Nanobody substitutions against Butyrivibrio 5-formyltetrahydrofolate cyclo-ligase

The surface this nanobody covers on 5-formyltetrahydrofolate cyclo-ligase from Butyrivibrio has two main parts. One is a helical stretch near the N-terminus, rich in glutamate, lysine and serine. The other is a loop and strand near the C-terminus, where hydrophobic side chains lie among charged ones. All structures and binding outcomes described here are computed, not measured.

Target sequence: MNIDKTTIRKKIIEKRDSLSKEEISKKSMSIKESLIETSEYSEAENVLIYASMRNEVITDGIIKDALSKGKNVFCPKVTDKKSRQMTFVKIENPDDFVKGYYGIREPLITDKSVICKDSGLNSLVVMPGVVFDRSRNRIGYGGGFYDTFLSDHSTFKKIALAFDCQLYEGSENGSSDEFPCELLDEHDVKPDKIITEFEII

Starting nanobody: EVQLVESGGGVVQPGGSLRLSCAASGFTLSSYISYWYRQAAGIERELIASISRGGGTDYVDSVKGRFTISRDNSENTMYLQMNSLRAEDTGLYYCATRIRSGSYPERVWGQGTLVTVSS

In silico complex, binder last:
């Protein structure tokens, strides 16, 4: 049986989309609680975080918490689809978004916008994905934007948020909890941790 | 009935050591992520250490290098080894575990054990 990224994405997105709005909200609150408790989040001066949409783990509460604690909060904006470039733009208010590429919320850009730069400050990237395994391999939405961005920012800490249903199921024996080798790419960036509503991997 | 019971608290001099225990009943401790928290007087409860299902550990900066969280799966018990204790480590220490309750997580808390660091 051949397994490809498109088939796995579709299966997992269907599982995630079966979660009710209430389930998504409650599970996301638990994930927020876990993230806030990590040393990476506590120590982070910069938080680079996706603006959640549809049935993703909700990030709005995390954004509010980070702003209330005086952290610099940056959200992604696609700058070049062809080269898979994005940048992270500082926001001052949880409501500082417009509709951008792919229908996702993006920061409003002005000539006064602050772009996240590698400044030596402790920086945490809070990233999405579609499917993860227990070795922290990640299959994203297919654009490669996070892989591209993080290749240029290797010193940033990386935590992925996912619902438990987005974990790859193998056998109960550890070695089968990984993606098949044909799905692995040496250029794919692994998060340092994955947080679900039940665990931190 | 699910339950966590802490023990091992007491009075210790600065620079001393103490080992806290957290015994679980009604569930398998190693199936879940578990935590140690502490609460000093007048301060919100703070997370200090965690141990994941897979055995990975995390610590806040104030205890790194001094405290060690561990788990003995055969005894269904987790531990916090506290070395080089300081006055600011004084407080009530709680263990907690995030278990599955249907499709949602639920935190189970212990009652707390008191640690006093004083000369």

Residues are numbered sequentially along each chain, not by an antibody scheme. Each mutant is compared with the parent sequence, meaning the best design up to that point.

Q: What does Y104K, in the binder's CDR3, do to the starting design?

A: The modelled interface deteriorates sharply. Y104 lies against target E23, K26 and K27, whereas the mutant cannot be placed reliably. Losing the ring and setting a positive charge beside two lysines may both contribute.

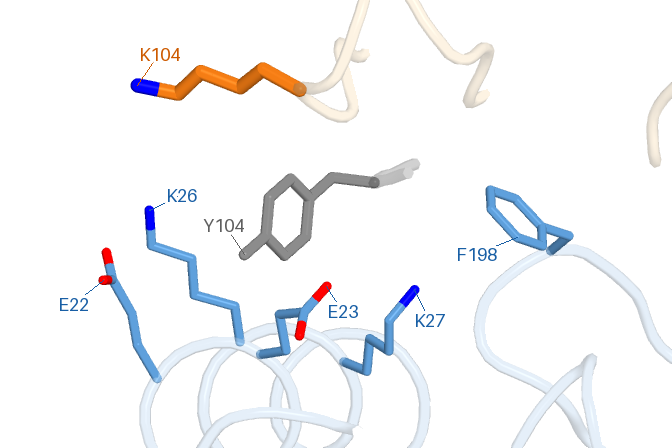
Y104K laid onto the parent's pose, with the old side chain gray, the new one orange and target residues, including E23, K26 and K27, blue. Here and below, any dashes link polar atoms that lie close in one sampled model; some don't hold up in repeat predictions, and the text doesn't count them.

Q: How does the binder fare with S52E in CDR2 plus R98D and R100Y in CDR3?

A: Its modelled interface deteriorates greatly, leaving no dependable pose. In the parent, R98 and R100 form salt bridges with target E33 and D164 respectively, and S52 grazes target I200. Shifting so much charge toward negative probably suits this acidic surface poorly, though no single substitution can be blamed.

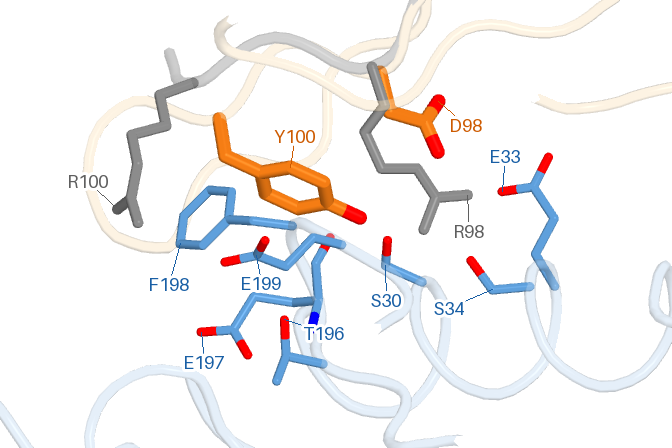
R98D and R100Y laid onto the parent's pose, near target E33, S34 and F198.

Q: What follows from P105S in CDR3?

A: The modelled interface deteriorates. P105 rests against target S30, E197 and F198, and with serine the binder's placement is uncertain. Proline may supply both a nonpolar surface and a restraint on the loop.

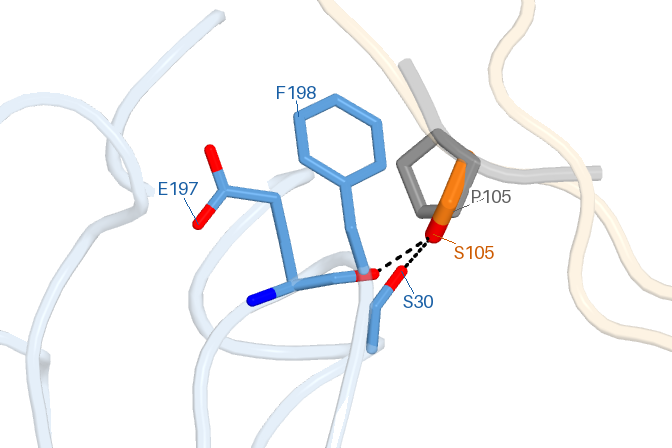
P105S beside target S30, E197 and F198.

Q: R98K exchanges one positive CDR3 side chain for another. What happens?

A: The modelled interface improves greatly, and this mutant becomes the parent sequence. Lysine gives up arginine's salt bridge to target E33, keeps the hydrogen bond to target S34 and the contact with F198, and adds a hydrogen bond to target S30. Its compact amine may fit between the two serines better than a broad guanidinium group.

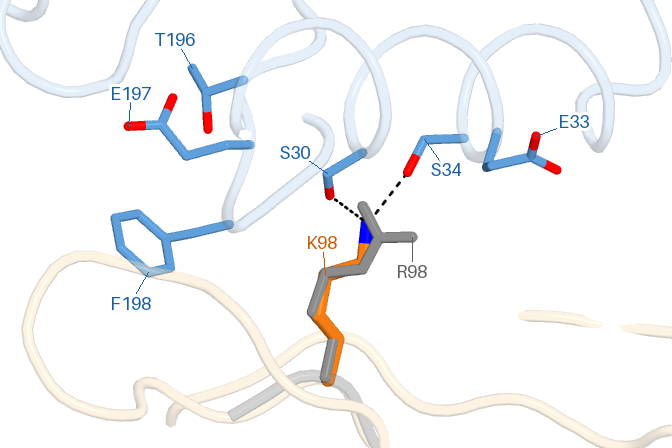
R98K among target S30, E33, S34 and F198.

Q: What comes of combining I33L in CDR1 with P105A and R107K in CDR3?

A: The modelled interface is essentially unchanged, so the parent sequence stays. L33 still meets target I200, K107 preserves the salt bridge to target E37, and A105 retains target F198 but loses E197. Opposing effects could be hidden in the combination.

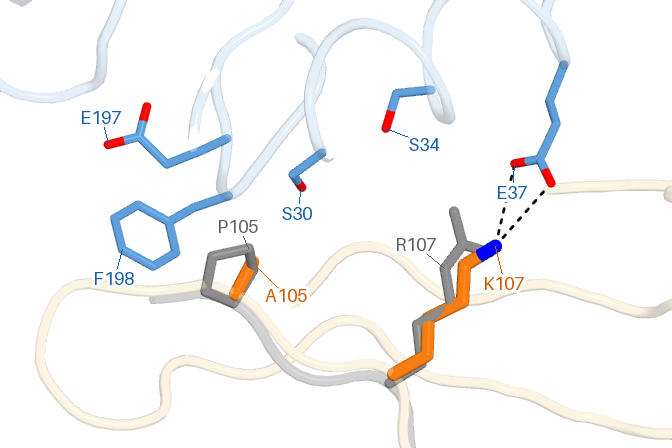
P105A and R107K with target E37, E197 and F198.

Q: How does R53K in CDR2 compare?

A: The modelled interface holds level, and the substitution is not kept. Lysine loses the salt bridge to target E199 and remains near the positive target R134, suggesting that this bridge contributes little.

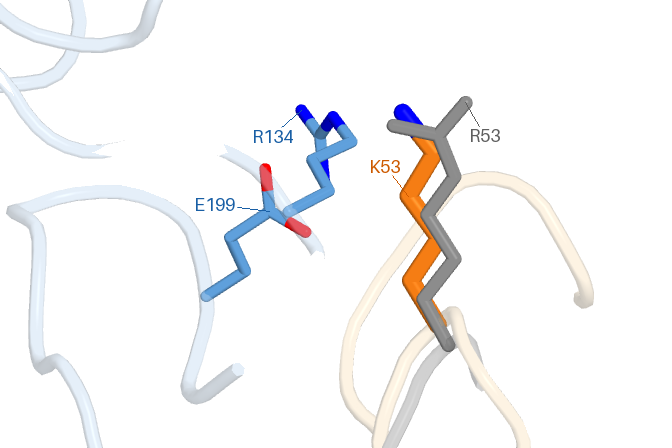
R53K near target R134 and E199.

Q: What is the effect of P105W in CDR3?

A: There is a large deterioration in the modelled interface. Proline fits against target E197 and F198, while the tryptophan mutant finds no reliable pose. The indole may be too bulky, or the loop may need proline's rigidity.

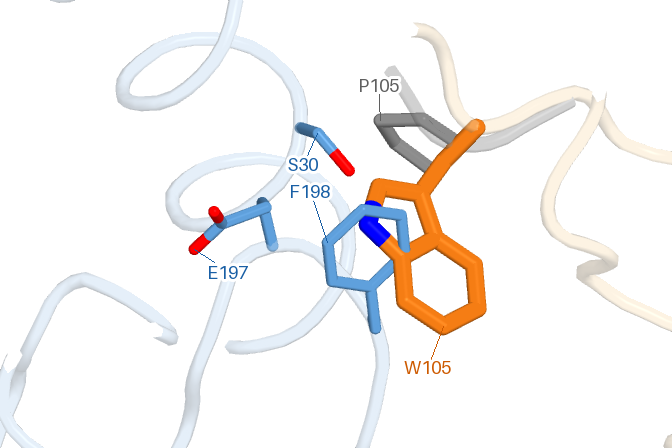
P105W laid onto the parent's pose, by target S30, E197 and F198.

Q: Y104N puts a small amide in CDR3. How does it fare?

A: The modelled interface deteriorates. Tyrosine's packing against target E23, K26 and K27 gives way to faint contact with target K26, K27 and F198. Binder K98 gains a hydrogen bond to the backbone of target S30, apparently too little to replace the ring.

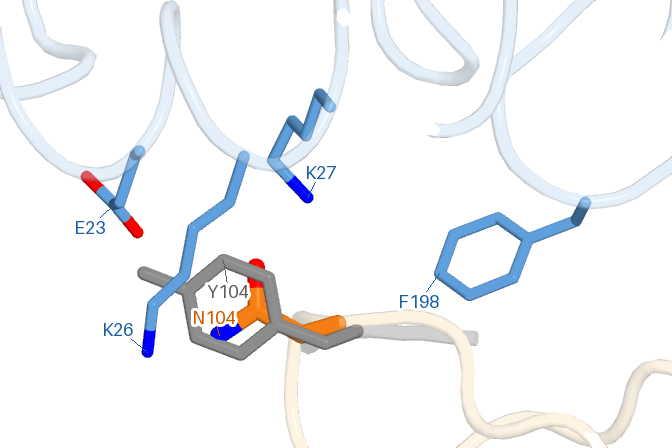
Y104N facing target E23, K26, K27 and F198.

Q: What does I33L in CDR1 do alone?

A: It improves the modelled interface and joins the parent sequence. Leucine keeps the contact with target I200 and also reaches target E199, perhaps because it branches farther from the backbone. This suggests that P105A, R107K or both offset its benefit earlier.

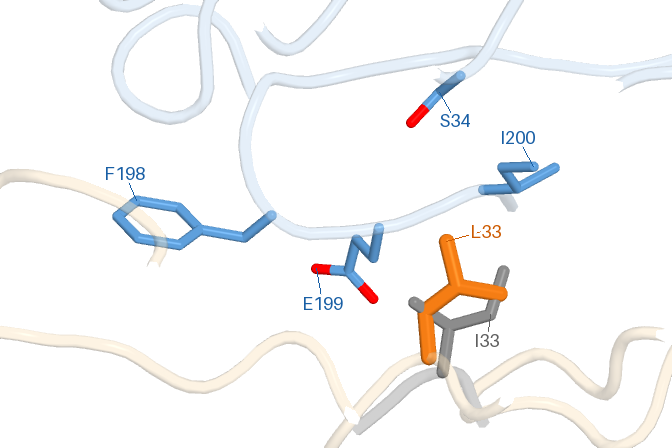
I33L next to target F198, E199 and I200.

Q: What happens when S103A removes a hydroxyl from CDR3?

A: Little changes in the modelled interface, and serine is retained. Both residues hydrogen-bond to target K27 through their backbone, which probably explains the indifference.

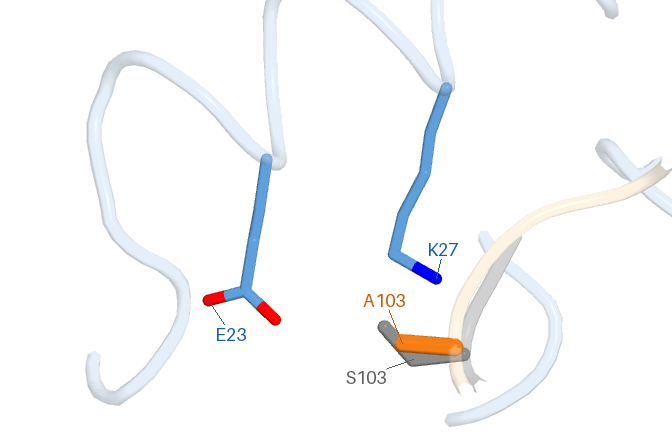
S103A with target E23 and K27.

Q: Y104A trims a CDR3 side chain to a methyl group. What results?

A: The modelled interface deteriorates severely. Alanine loses the packing against target E23, K26 and K27 and only brushes target F198. A broad ring seems to suit the hydrocarbon stems of those charged side chains.

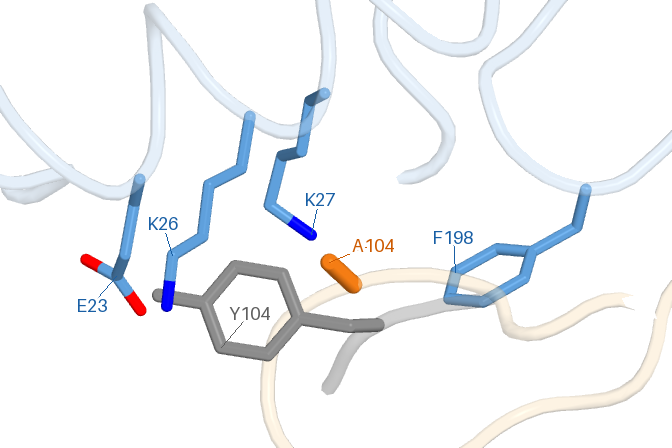
Y104A opposite target E23, K26, K27 and F198.

Q: How does the design respond to R107G in CDR3?

A: The modelled interface deteriorates steeply. R107 pairs with target E37, and the glycine mutant has no trustworthy pose. The lost salt bridge need not be the cause, since glycine also removes bulk and positive charge and may loosen the loop.

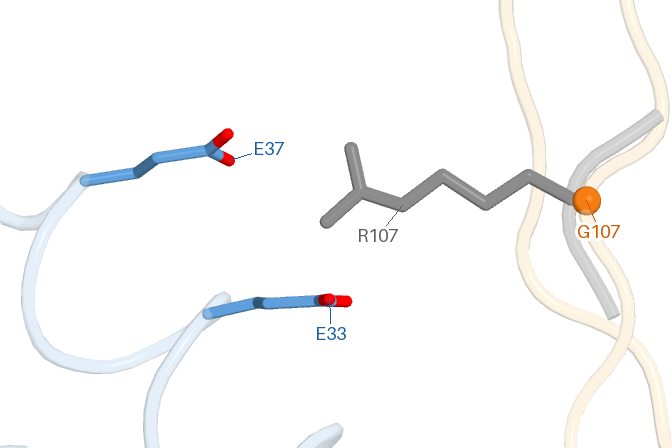
R107G near target E33 and E37.

Q: What do S31E in CDR1, S52T in CDR2 and R107K in CDR3 do together?

A: The modelled interface improves, and all three enter the parent sequence. T52 settles against target I200, which serine only grazed, while position 31 makes no steady contact before or after. K107 now scarcely reaches target E37, so that salt bridge appears dispensable. Threonine's extra methyl is a plausible contributor, but no mutant isolates it.

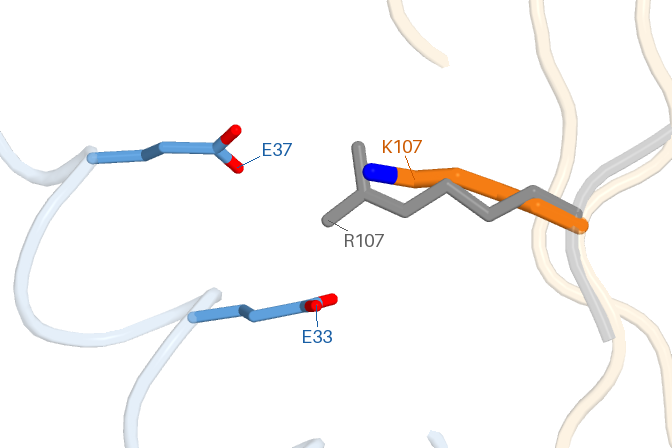
R107K beside target E33 and E37.

Q: D58E lengthens an acidic CDR2 side chain by one carbon. What is the outcome?

A: The modelled interface deteriorates. Glutamate keeps the salt bridge to target K193 and a hydrogen bond to target S39, but loses aspartate's packing against that serine and the bond to its backbone. Elsewhere, binder K64 loses its bridge to target E43 and Y104 leaves target K27, although S103 gains a hydrogen bond to target E23. The extra length may nudge the whole binder out of position.

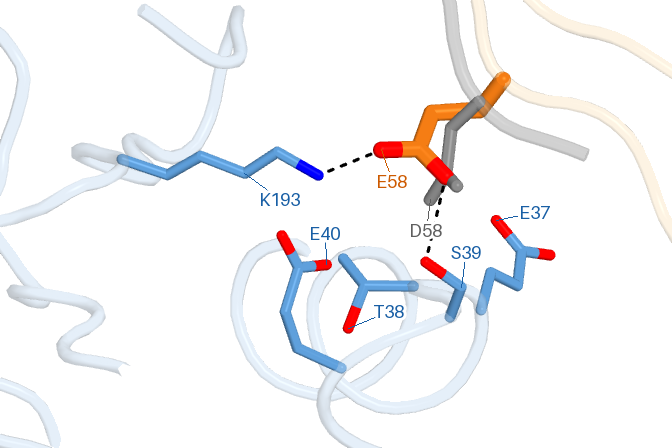
D58E with target S39, E40 and K193.

Q: What about S103G, Y104L and P105G, consecutive substitutions in CDR3?

A: Together they make the modelled interface deteriorate. G103 keeps the backbone bond to target K27. L104 packs only against target K26, though its backbone bonds to target S30, and G105 merely skims target E197 and F198. Binder R100 gains a bridge to target E199 but approaches the positive target R134. Reduced packing and a more flexible loop are likely causes, which this mutant cannot separate.

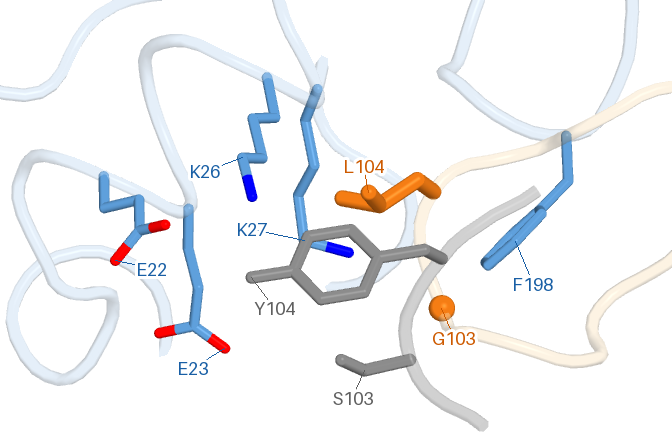
S103G and Y104L near target E23, K26 and K27.

Q: How does L33F in CDR1 fare alongside T52Y and D58S in CDR2?

A: The modelled interface deteriorates heavily, and no reliable pose emerges. L33 and T52 both touch target I200, where two aromatic rings might crowd each other. Serine also cannot reproduce the salt bridge from D58 to target K193. Any of these could be responsible.

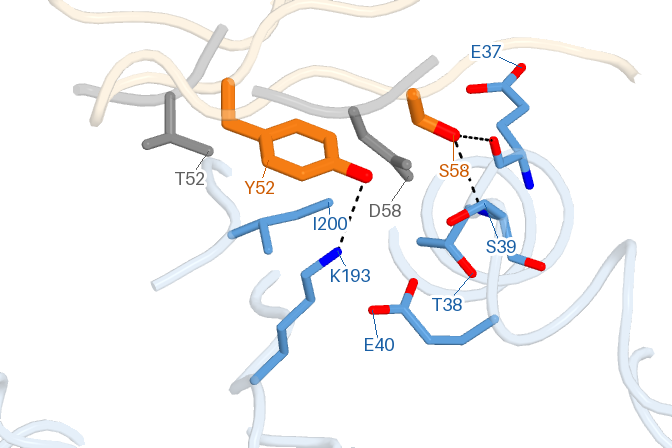
T52Y and D58S laid onto the parent's pose, near target S39, K193 and I200.

Q: What does K98Y do in CDR3?

A: A large deterioration of the modelled interface follows. Lysine hydrogen-bonds to target S30, S34 and the E197 backbone while lying against target F198. Tyrosine trades all of this for a hydrogen bond to target E33, probably because its rigid ring cannot fit where the amine sits.

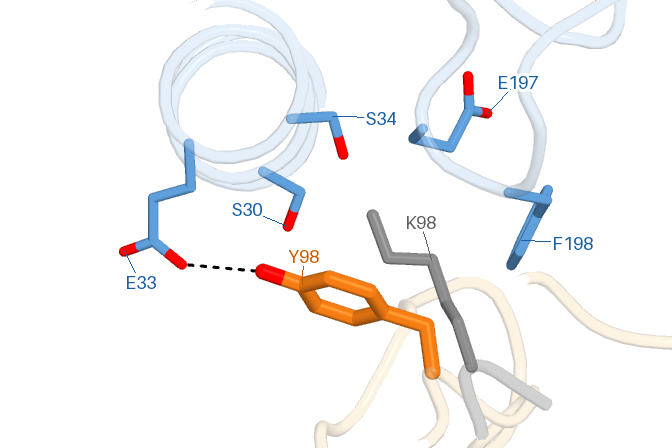
K98Y among target S30, E33, S34, E197 and F198.

The best design in the series carries S31E, I33L, S52T, R98K and R107K. Its modelled interface is confidently predicted and greatly improved over the start.

Final nanobody: EVQLVESGGGVVQPGGSLRLSCAASGFTLSEYLSYWYRQAAGIERELIASITRGGGTDYVDSVKGRFTISRDNSENTMYLQMNSLRAEDTGLYYCATKIRSGSYPEKVWGQGTLVTVSS

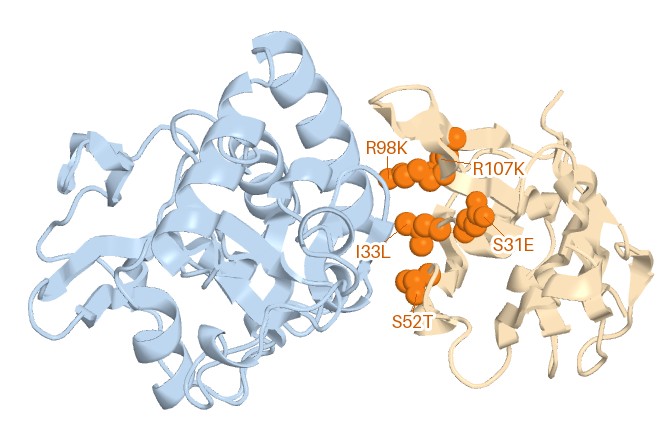
The whole final complex, with the target pale blue, the binder pale orange and side chains that differ from the start as orange spheres.

Against this target, the predictions favor lysine at binder position 98, reaching target S30, S34 and the E197 backbone. They favor tyrosine at 104 against target E23, K26 and K27, and proline at 105 against target E197 and F198. Leucine is preferred at 33 beside target E199 and I200, and the short acid aspartate at 58 beside target S39 and K193. Threonine at 52 and arginine at 100, which pairs with target D164, belong to the best design, though neither is tested alone.

The predictions tolerate lysine at 53, alanine at 103 and either arginine or lysine at 107. They disfavor glycine at 107, tyrosine at 98, glutamate at 58, serine or tryptophan at 105, and loss of the ring at 104. On the weaker evidence of combined substitutions, they also argue against making the contact face more acidic or crowding target I200 with aromatic side chains.